# Minibinder mutations at the TusC interface

The target was the sulfurtransferase complex subunit TusC from Buchnera aphidicola.

Target sequence: MKTTVAVIFSHAPYGNVIGEEGLNLAISLTSYIQKIGIFFLSDGIFQIYKKKITEKSYFSDYSHKFKMLFFLGVKNYYCEKSSLKNRGILNLKNFFLKVKVLNTKKFMKKVNAFNHILTF

Starting minibinder sequence: MEIETLIEASKEFLPALLEAMEKVEGTEIVPVTLPALLADGTVRPVPRKIRVTKKGSPVPIPVKEKN

All structures and binding effects described here came from computation rather than measurement.

## The binder's C-terminal loop and adjoining strand

The predicted binding outcome for I7L, L14I, K55R and P62G, against the starting design, was a gain. Binder Arg55 kept the lysine's backbone pairing with target Asn115 and added hydrogen bonds to that residue and the Ala113 backbone, plausibly because arginine offers more donors. The helix mutations kept their partners, while Gly62 gave up contact with target Ser10 and its neighbors Ile61 and Val63 packed more widely. No single mutation could be credited, and all four were carried forward as the incumbent.

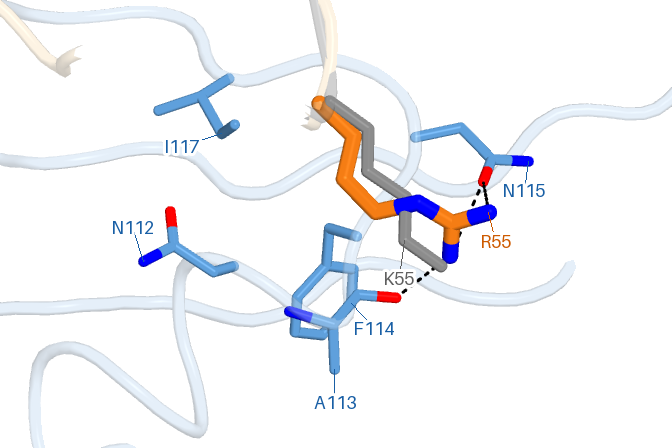
K55R beside target Asn112 to Asn115 and Ile117, with the old side chain gray, the new one orange and target residues blue. Each close-up shows one of several predicted models, with close polar atoms joined by dashes; the text goes by what most predictions agree on, which may be fewer bonds.

Relative to the incumbent, L37M with R55F was predicted to strongly disfavor complex formation. Binder Phe55 retained the backbone pairing with target Asn115, but its ring could not replace arginine's other hydrogen bonds, and binder Val59 lost its packing. Met37, on the binder's first strand, remained peripheral.

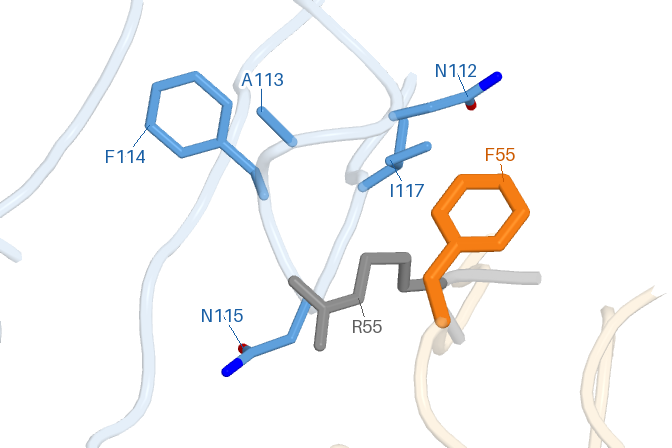
R55F beside target Asn112 to Asn115 and Ile117.

Together, L7N, E22L, A39V and V52I weakened predicted affinity. On the binder's second strand, Ile52 still lay against target Leu118, and the contacts of positions 22 and 39 were unchanged. In the helix, polar Asn7 only grazed target Ile27, making lost hydrophobic packing a likely cause.

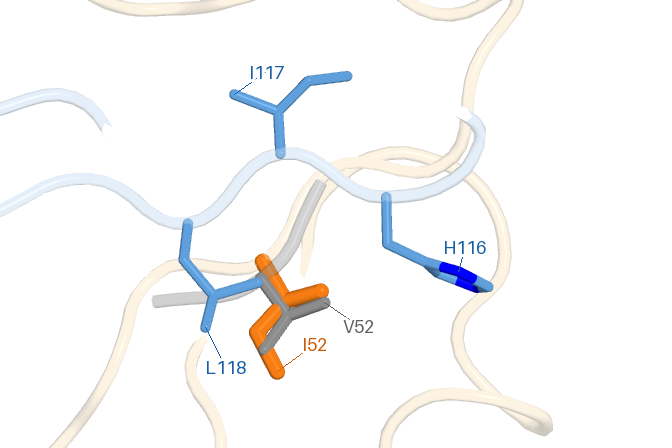
V52I beside target His116, Ile117 and Leu118.

## Hydrophobic patches and the target's glutamates

The computed outcome for I14K with L37R, compared with the incumbent, was a large loss. Binder Ile14 had rested against target Ser28, Leu29 and Tyr32, whereas lysine kept only Tyr32, suggesting that a charge suited this patch poorly. Binder Arg37 formed a salt bridge with target Glu20 but also approached the like-charged Lys65.

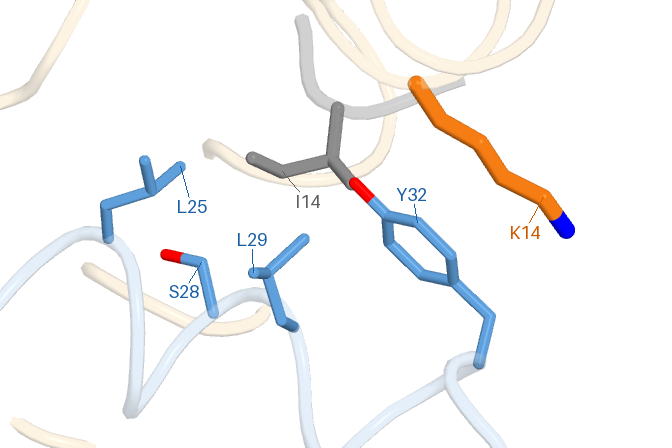
I14K beside target Leu25, Ser28, Leu29 and Tyr32.

L17Q with V63L seemed, in the prediction, to strongly disfavor complex formation. Gln17 in the binder helix lost target Leu25, and Leu63 in the loop lost target Leu41 and Met108. Since leucine is also hydrophobic, the loop's difficulty may have been shape or placement.

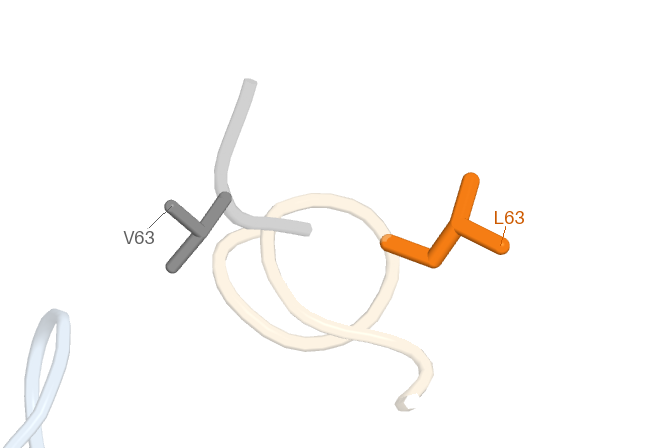
V63L, with the old binder laid onto the new pose and no target residue close enough to draw.

R48E paired with V52M lowered the expected affinity. Binder Arg48, on the second strand, had formed a salt bridge with target Glu21, and the mutation put like charges together instead, probably at a cost. Binder Met52 preserved the contact with target Leu118.

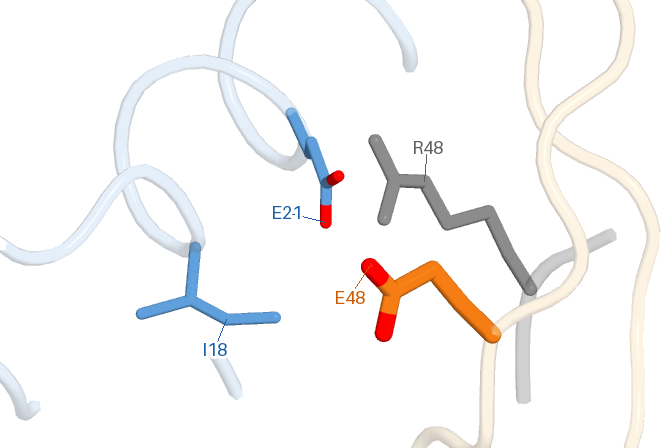
R48E beside target Ile18 and Glu21.

For K11R with I61F, the modelled outcome against the incumbent was a loss. Ile61 in the binder loop had nestled among target Ile8, Leu41, Met108 and Thr119. Phenylalanine reached only Met108, and binder Val63 lost its packing too, as though the ring did not fit. Binder position 11 stayed at the fringe of target Tyr32.

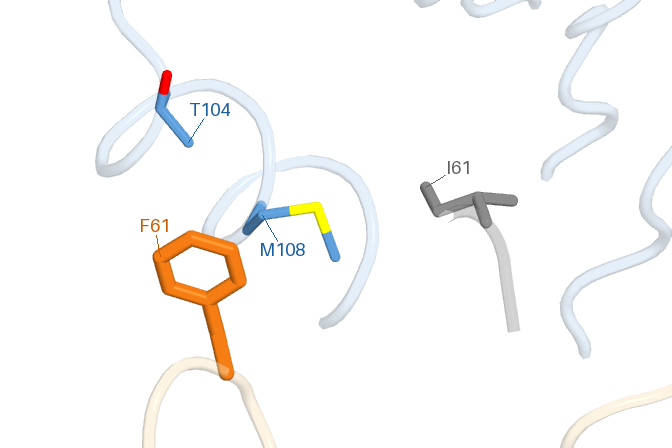
I61F beside target Thr104 and Met108, with the old binder laid onto the new pose.

Relative to the incumbent, L38V, D40G, I50V and V63I were predicted to disfavor binding. The shorter binder Val50 no longer reached target Phe120, although Ile63 added target Thr104. Binder positions 38 and 40 made no lasting contact before or after, so any effect there was presumably indirect.

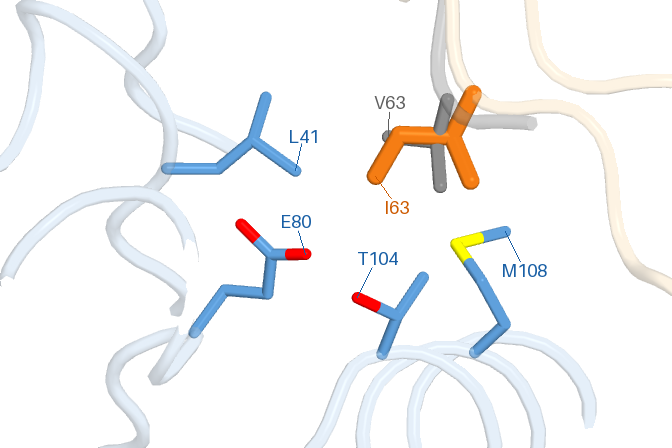
V63I beside target Leu41, Glu80, Thr104 and Met108.

## The binder helix near target Ile27, and the loop

I3V with L6P weakened computed affinity. Binder Ile3 had leaned on target Ile27, Lys65 and Met68, and Leu6 had brushed target Asn24 and Ser28. Neither replacement held a contact, and proline, which lacks a backbone hydrogen-bond donor, may also have unsettled the helix.

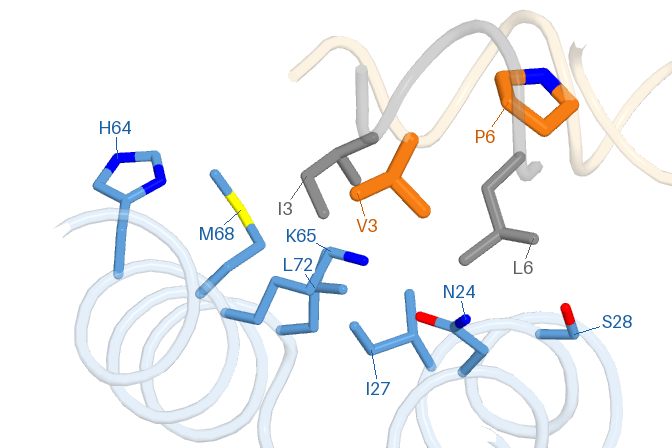
I3V and L6P beside target Asn24, Ile27, Ser28, His64, Lys65, Met68 and Leu72.

The predicted outcome for the candidate carrying L7T, P15A, E22K and E65P was a large loss. Binder Thr7 traded packing against target Ile27 for a backbone hydrogen bond to Tyr32. Binder Ala15 lost that tyrosine, Lys22 lost target Met1, and Pro65 dropped a faint contact with target Lys105. Thinner packing along the helix was a plausible explanation.

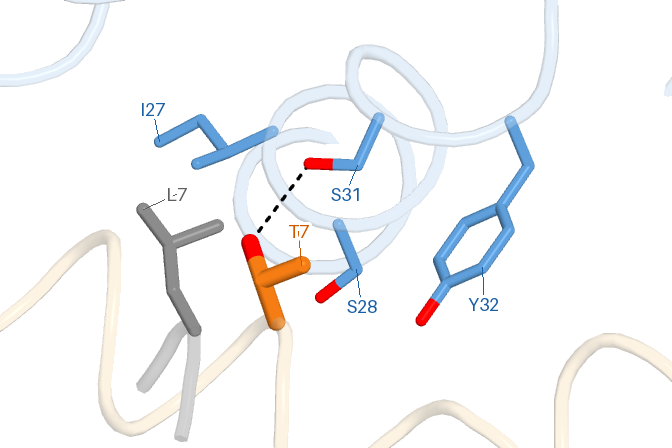
L7T beside target Ile27, Ser28, Ser31 and Tyr32.

Against the incumbent, E2F, E22V, T53V and R55Q seemed to disfavor the modelled complex. Binder Gln55 still hydrogen-bonded around target Asn115, Val53 kept its backbone pairing with target Ile117, and Phe2 found no partner. Binder positions 22 and 18 lost target Met1 and Ile33 respectively, but these modest changes did not clearly explain the result.

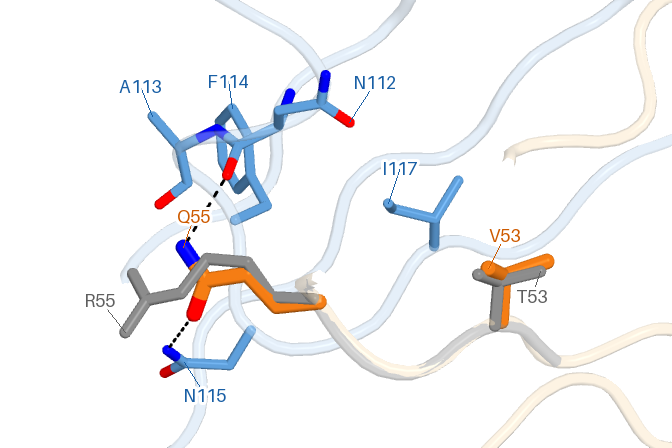
R55Q and T53V beside target Asn112 to Asn115 and Ile117.

L7Q with V59T sharply weakened predicted affinity. Binder Gln7 only skimmed target Ile27 and its surroundings, while Thr59 in the loop kept target Met108 but lost Ile117. Both put polar groups against hydrophobic surface, where shedding water probably brought little return.

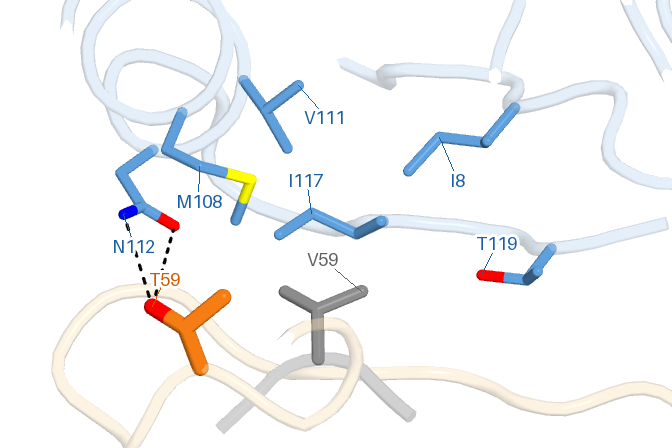
V59T beside target Ile8, Met108, Val111, Asn112, Ile117 and Thr119.

The computed outcome for L7Y, S10T, I14Y and G41L was a large loss. This candidate could not be placed reliably on the target, so its contacts were unknown. The tyrosines may have crowded the helix face that had met target Ile27, Ser28 and Leu29, or replacing binder Gly41 may have strained the fold.

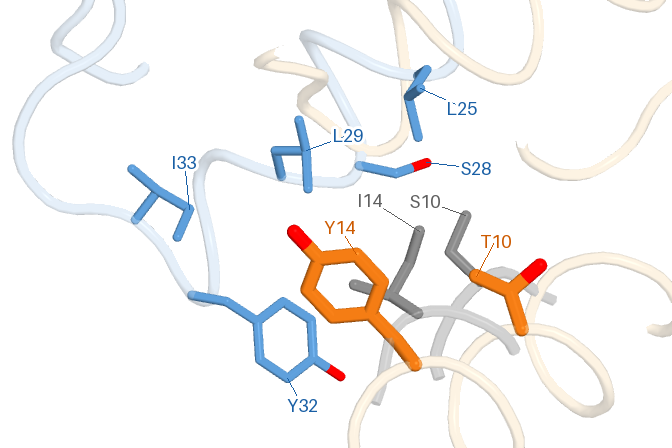
I14Y and S10T beside target Leu25, Ser28, Leu29, Tyr32 and Ile33, with the candidate laid onto the earlier design's pose.

Relative to the incumbent, I3L, L17M, R48E and I61L were expected to disfavor complex formation. Binder Glu48 again faced target Glu21 in place of a salt bridge. Binder Leu3 exchanged target Ile27 and Lys65 for Leu72, Leu61 lost target Thr119, and Met17 kept target Leu25. Repulsion and altered packing could both have contributed.

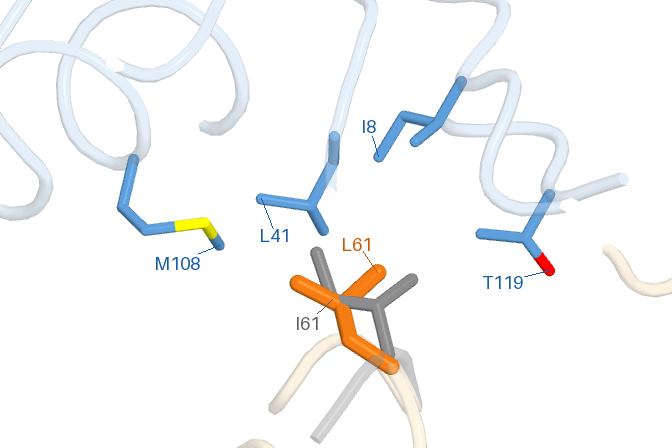
I61L beside target Ile8, Leu41, Met108 and Thr119.

## The strand pairing

G41I with V52R greatly reduced predicted affinity. No dependable binding pose emerged to explain why. Binder Val52 had sat against target Leu118, an unlikely home for a long, charged side chain, and losing binder Gly41 might again have disturbed the fold.

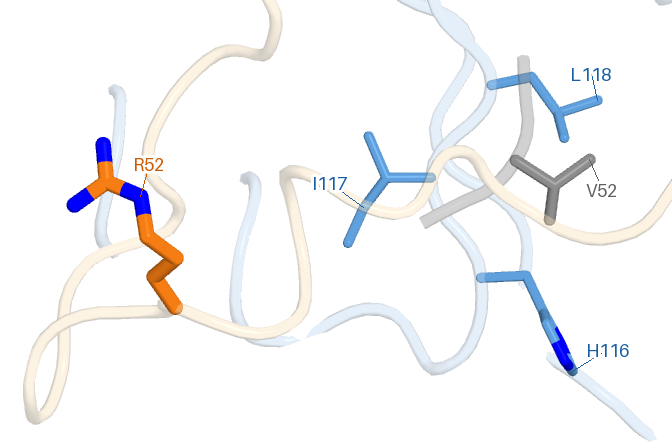
V52R beside target His116, Ile117 and Leu118, with the candidate laid onto the earlier design's pose.

For K54E with P60A, the modelled outcome was a large loss. Binder Lys54 had only glanced off target Asn115 and His116, and Pro60 off target Thr119, so their own contacts hardly explained so large an effect. Binder Arg55 lost packing against target Asn112 and Ala113, hinting at a shifted loop.

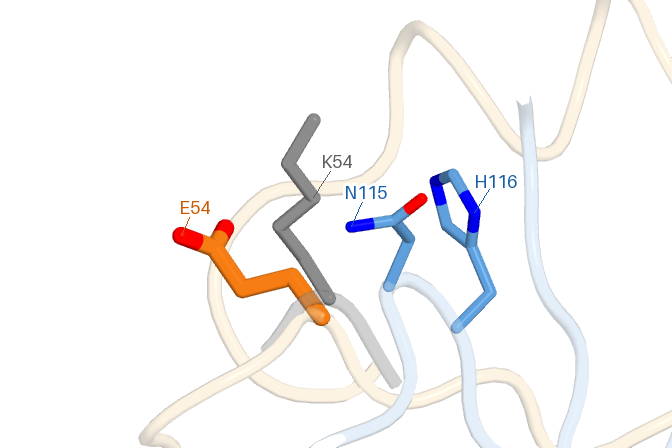
K54E beside target Asn115 and His116.

## The target helix from Glu21 to Tyr32

Relative to the incumbent, S10A with A36I was predicted to favor complex formation. Binder Ala10 gave up serine's hydrogen bond to target Ser28 but stayed packed against it. On the first strand, Ile36 reached target Glu21 and Asn24, which alanine had not, and binder Leu37 gained a backbone hydrogen bond to Asn24. The added contact may have outweighed the lost bond, though neither mutation was tested alone. Both were carried into the new incumbent.

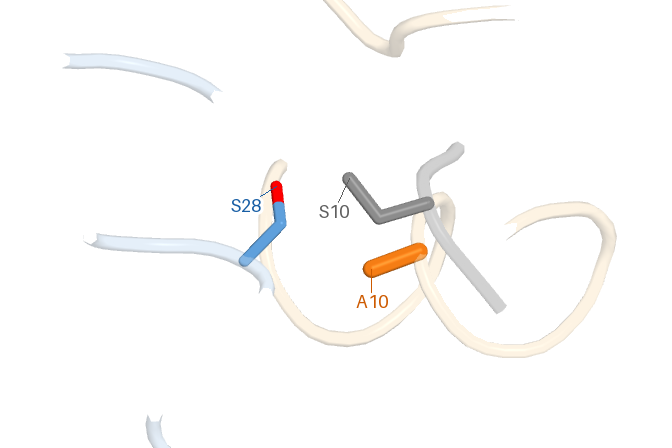
S10A beside target Ser28.

M1V, L7F, L17F and E19T weakened predicted affinity against that new incumbent. Binder Phe7 and Phe17 added target Leu72 and Leu118 respectively, but Ile3 lost target Met68 and Ala10 lost target Ser28. The rings may have shifted the helix from its seat. Binder positions 1 and 19 stayed off the interface.

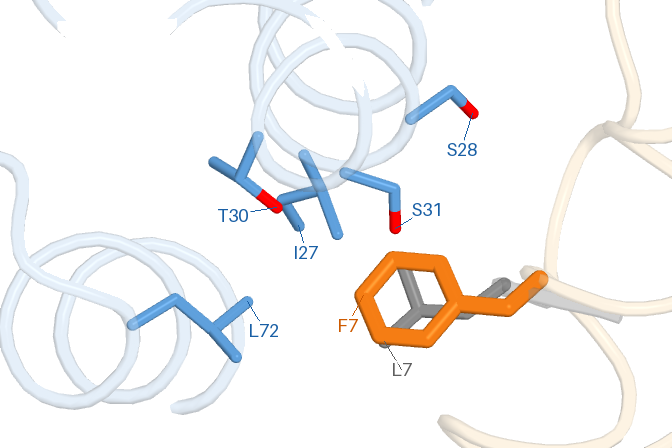
L7F beside target Ile27, Ser28, Thr30, Ser31 and Leu72.

The computed outcome for L6Q, A10H, L18F and K54I, against the incumbent, was a large loss. Binder His10 hydrogen-bonded to target Ser28, Phe18 added target Met1 and Leu29, and Ile54 settled against target His116. However, binder Gln6 left target Ile27 for Asn24, and binder Ile14, Pro15 and Leu34 each lost packing, suggesting that the added bulk disrupted the existing fit.

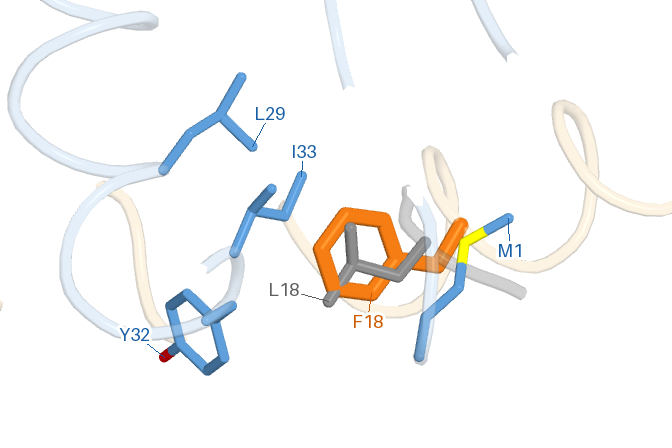
L18F beside target Met1, Leu29, Tyr32 and Ile33.

## The whole interface

The best design carried I7L, S10A, L14I, A36I, K55R and P62G. It was predicted to bind far better than the starting design, with a confidently modelled interface.

Final sequence: MEIETLLEAAKEFIPALLEAMEKVEGTEIVPVTLPILLADGTVRPVPRKIRVTKRGSPVPIGVKEKN

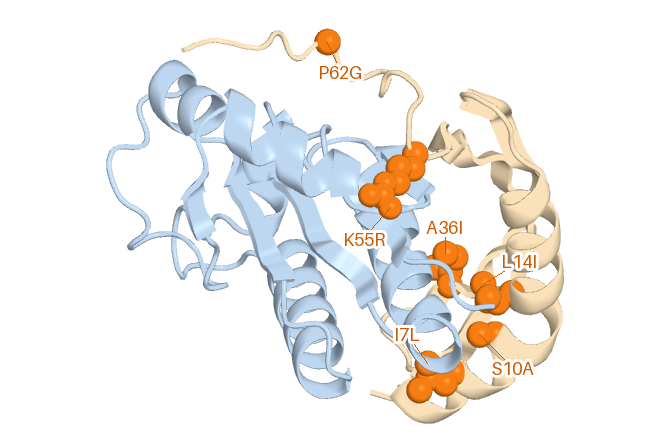
The whole final complex, with the target pale blue, the binder pale orange and side chains that differ from the start as orange spheres.

Because mutations always came in groups, preferences at single positions remained inferences. The predictions favored an aliphatic helix face, with binder Ile3, Leu6 and Leu7 around target Ile27, a small residue at position 10 against target Ser28, and binder Ile14, Pro15, Leu17 and Leu18 along target Leu25 to Ile33.

On the strands, they favored binder Ile36 against target Glu21 and Asn24, a positive Arg48 opposite that glutamate, and hydrophobic Ile50 and Val52 over target Leu118. Binder positions 51 and 53 paired through the backbone with target Thr119 and Ile117. In the loop, they favored a hydrogen-bonding Arg55 near target Asn115 and branched Val59, Ile61 and Val63 around target Met108.

The predictions went against candidates with polar or charged residues at the hydrophobic sites, an acid at binder position 48, aromatic rings in place of fitted aliphatic side chains, proline at position 6, or a bulky replacement for binder Gly41.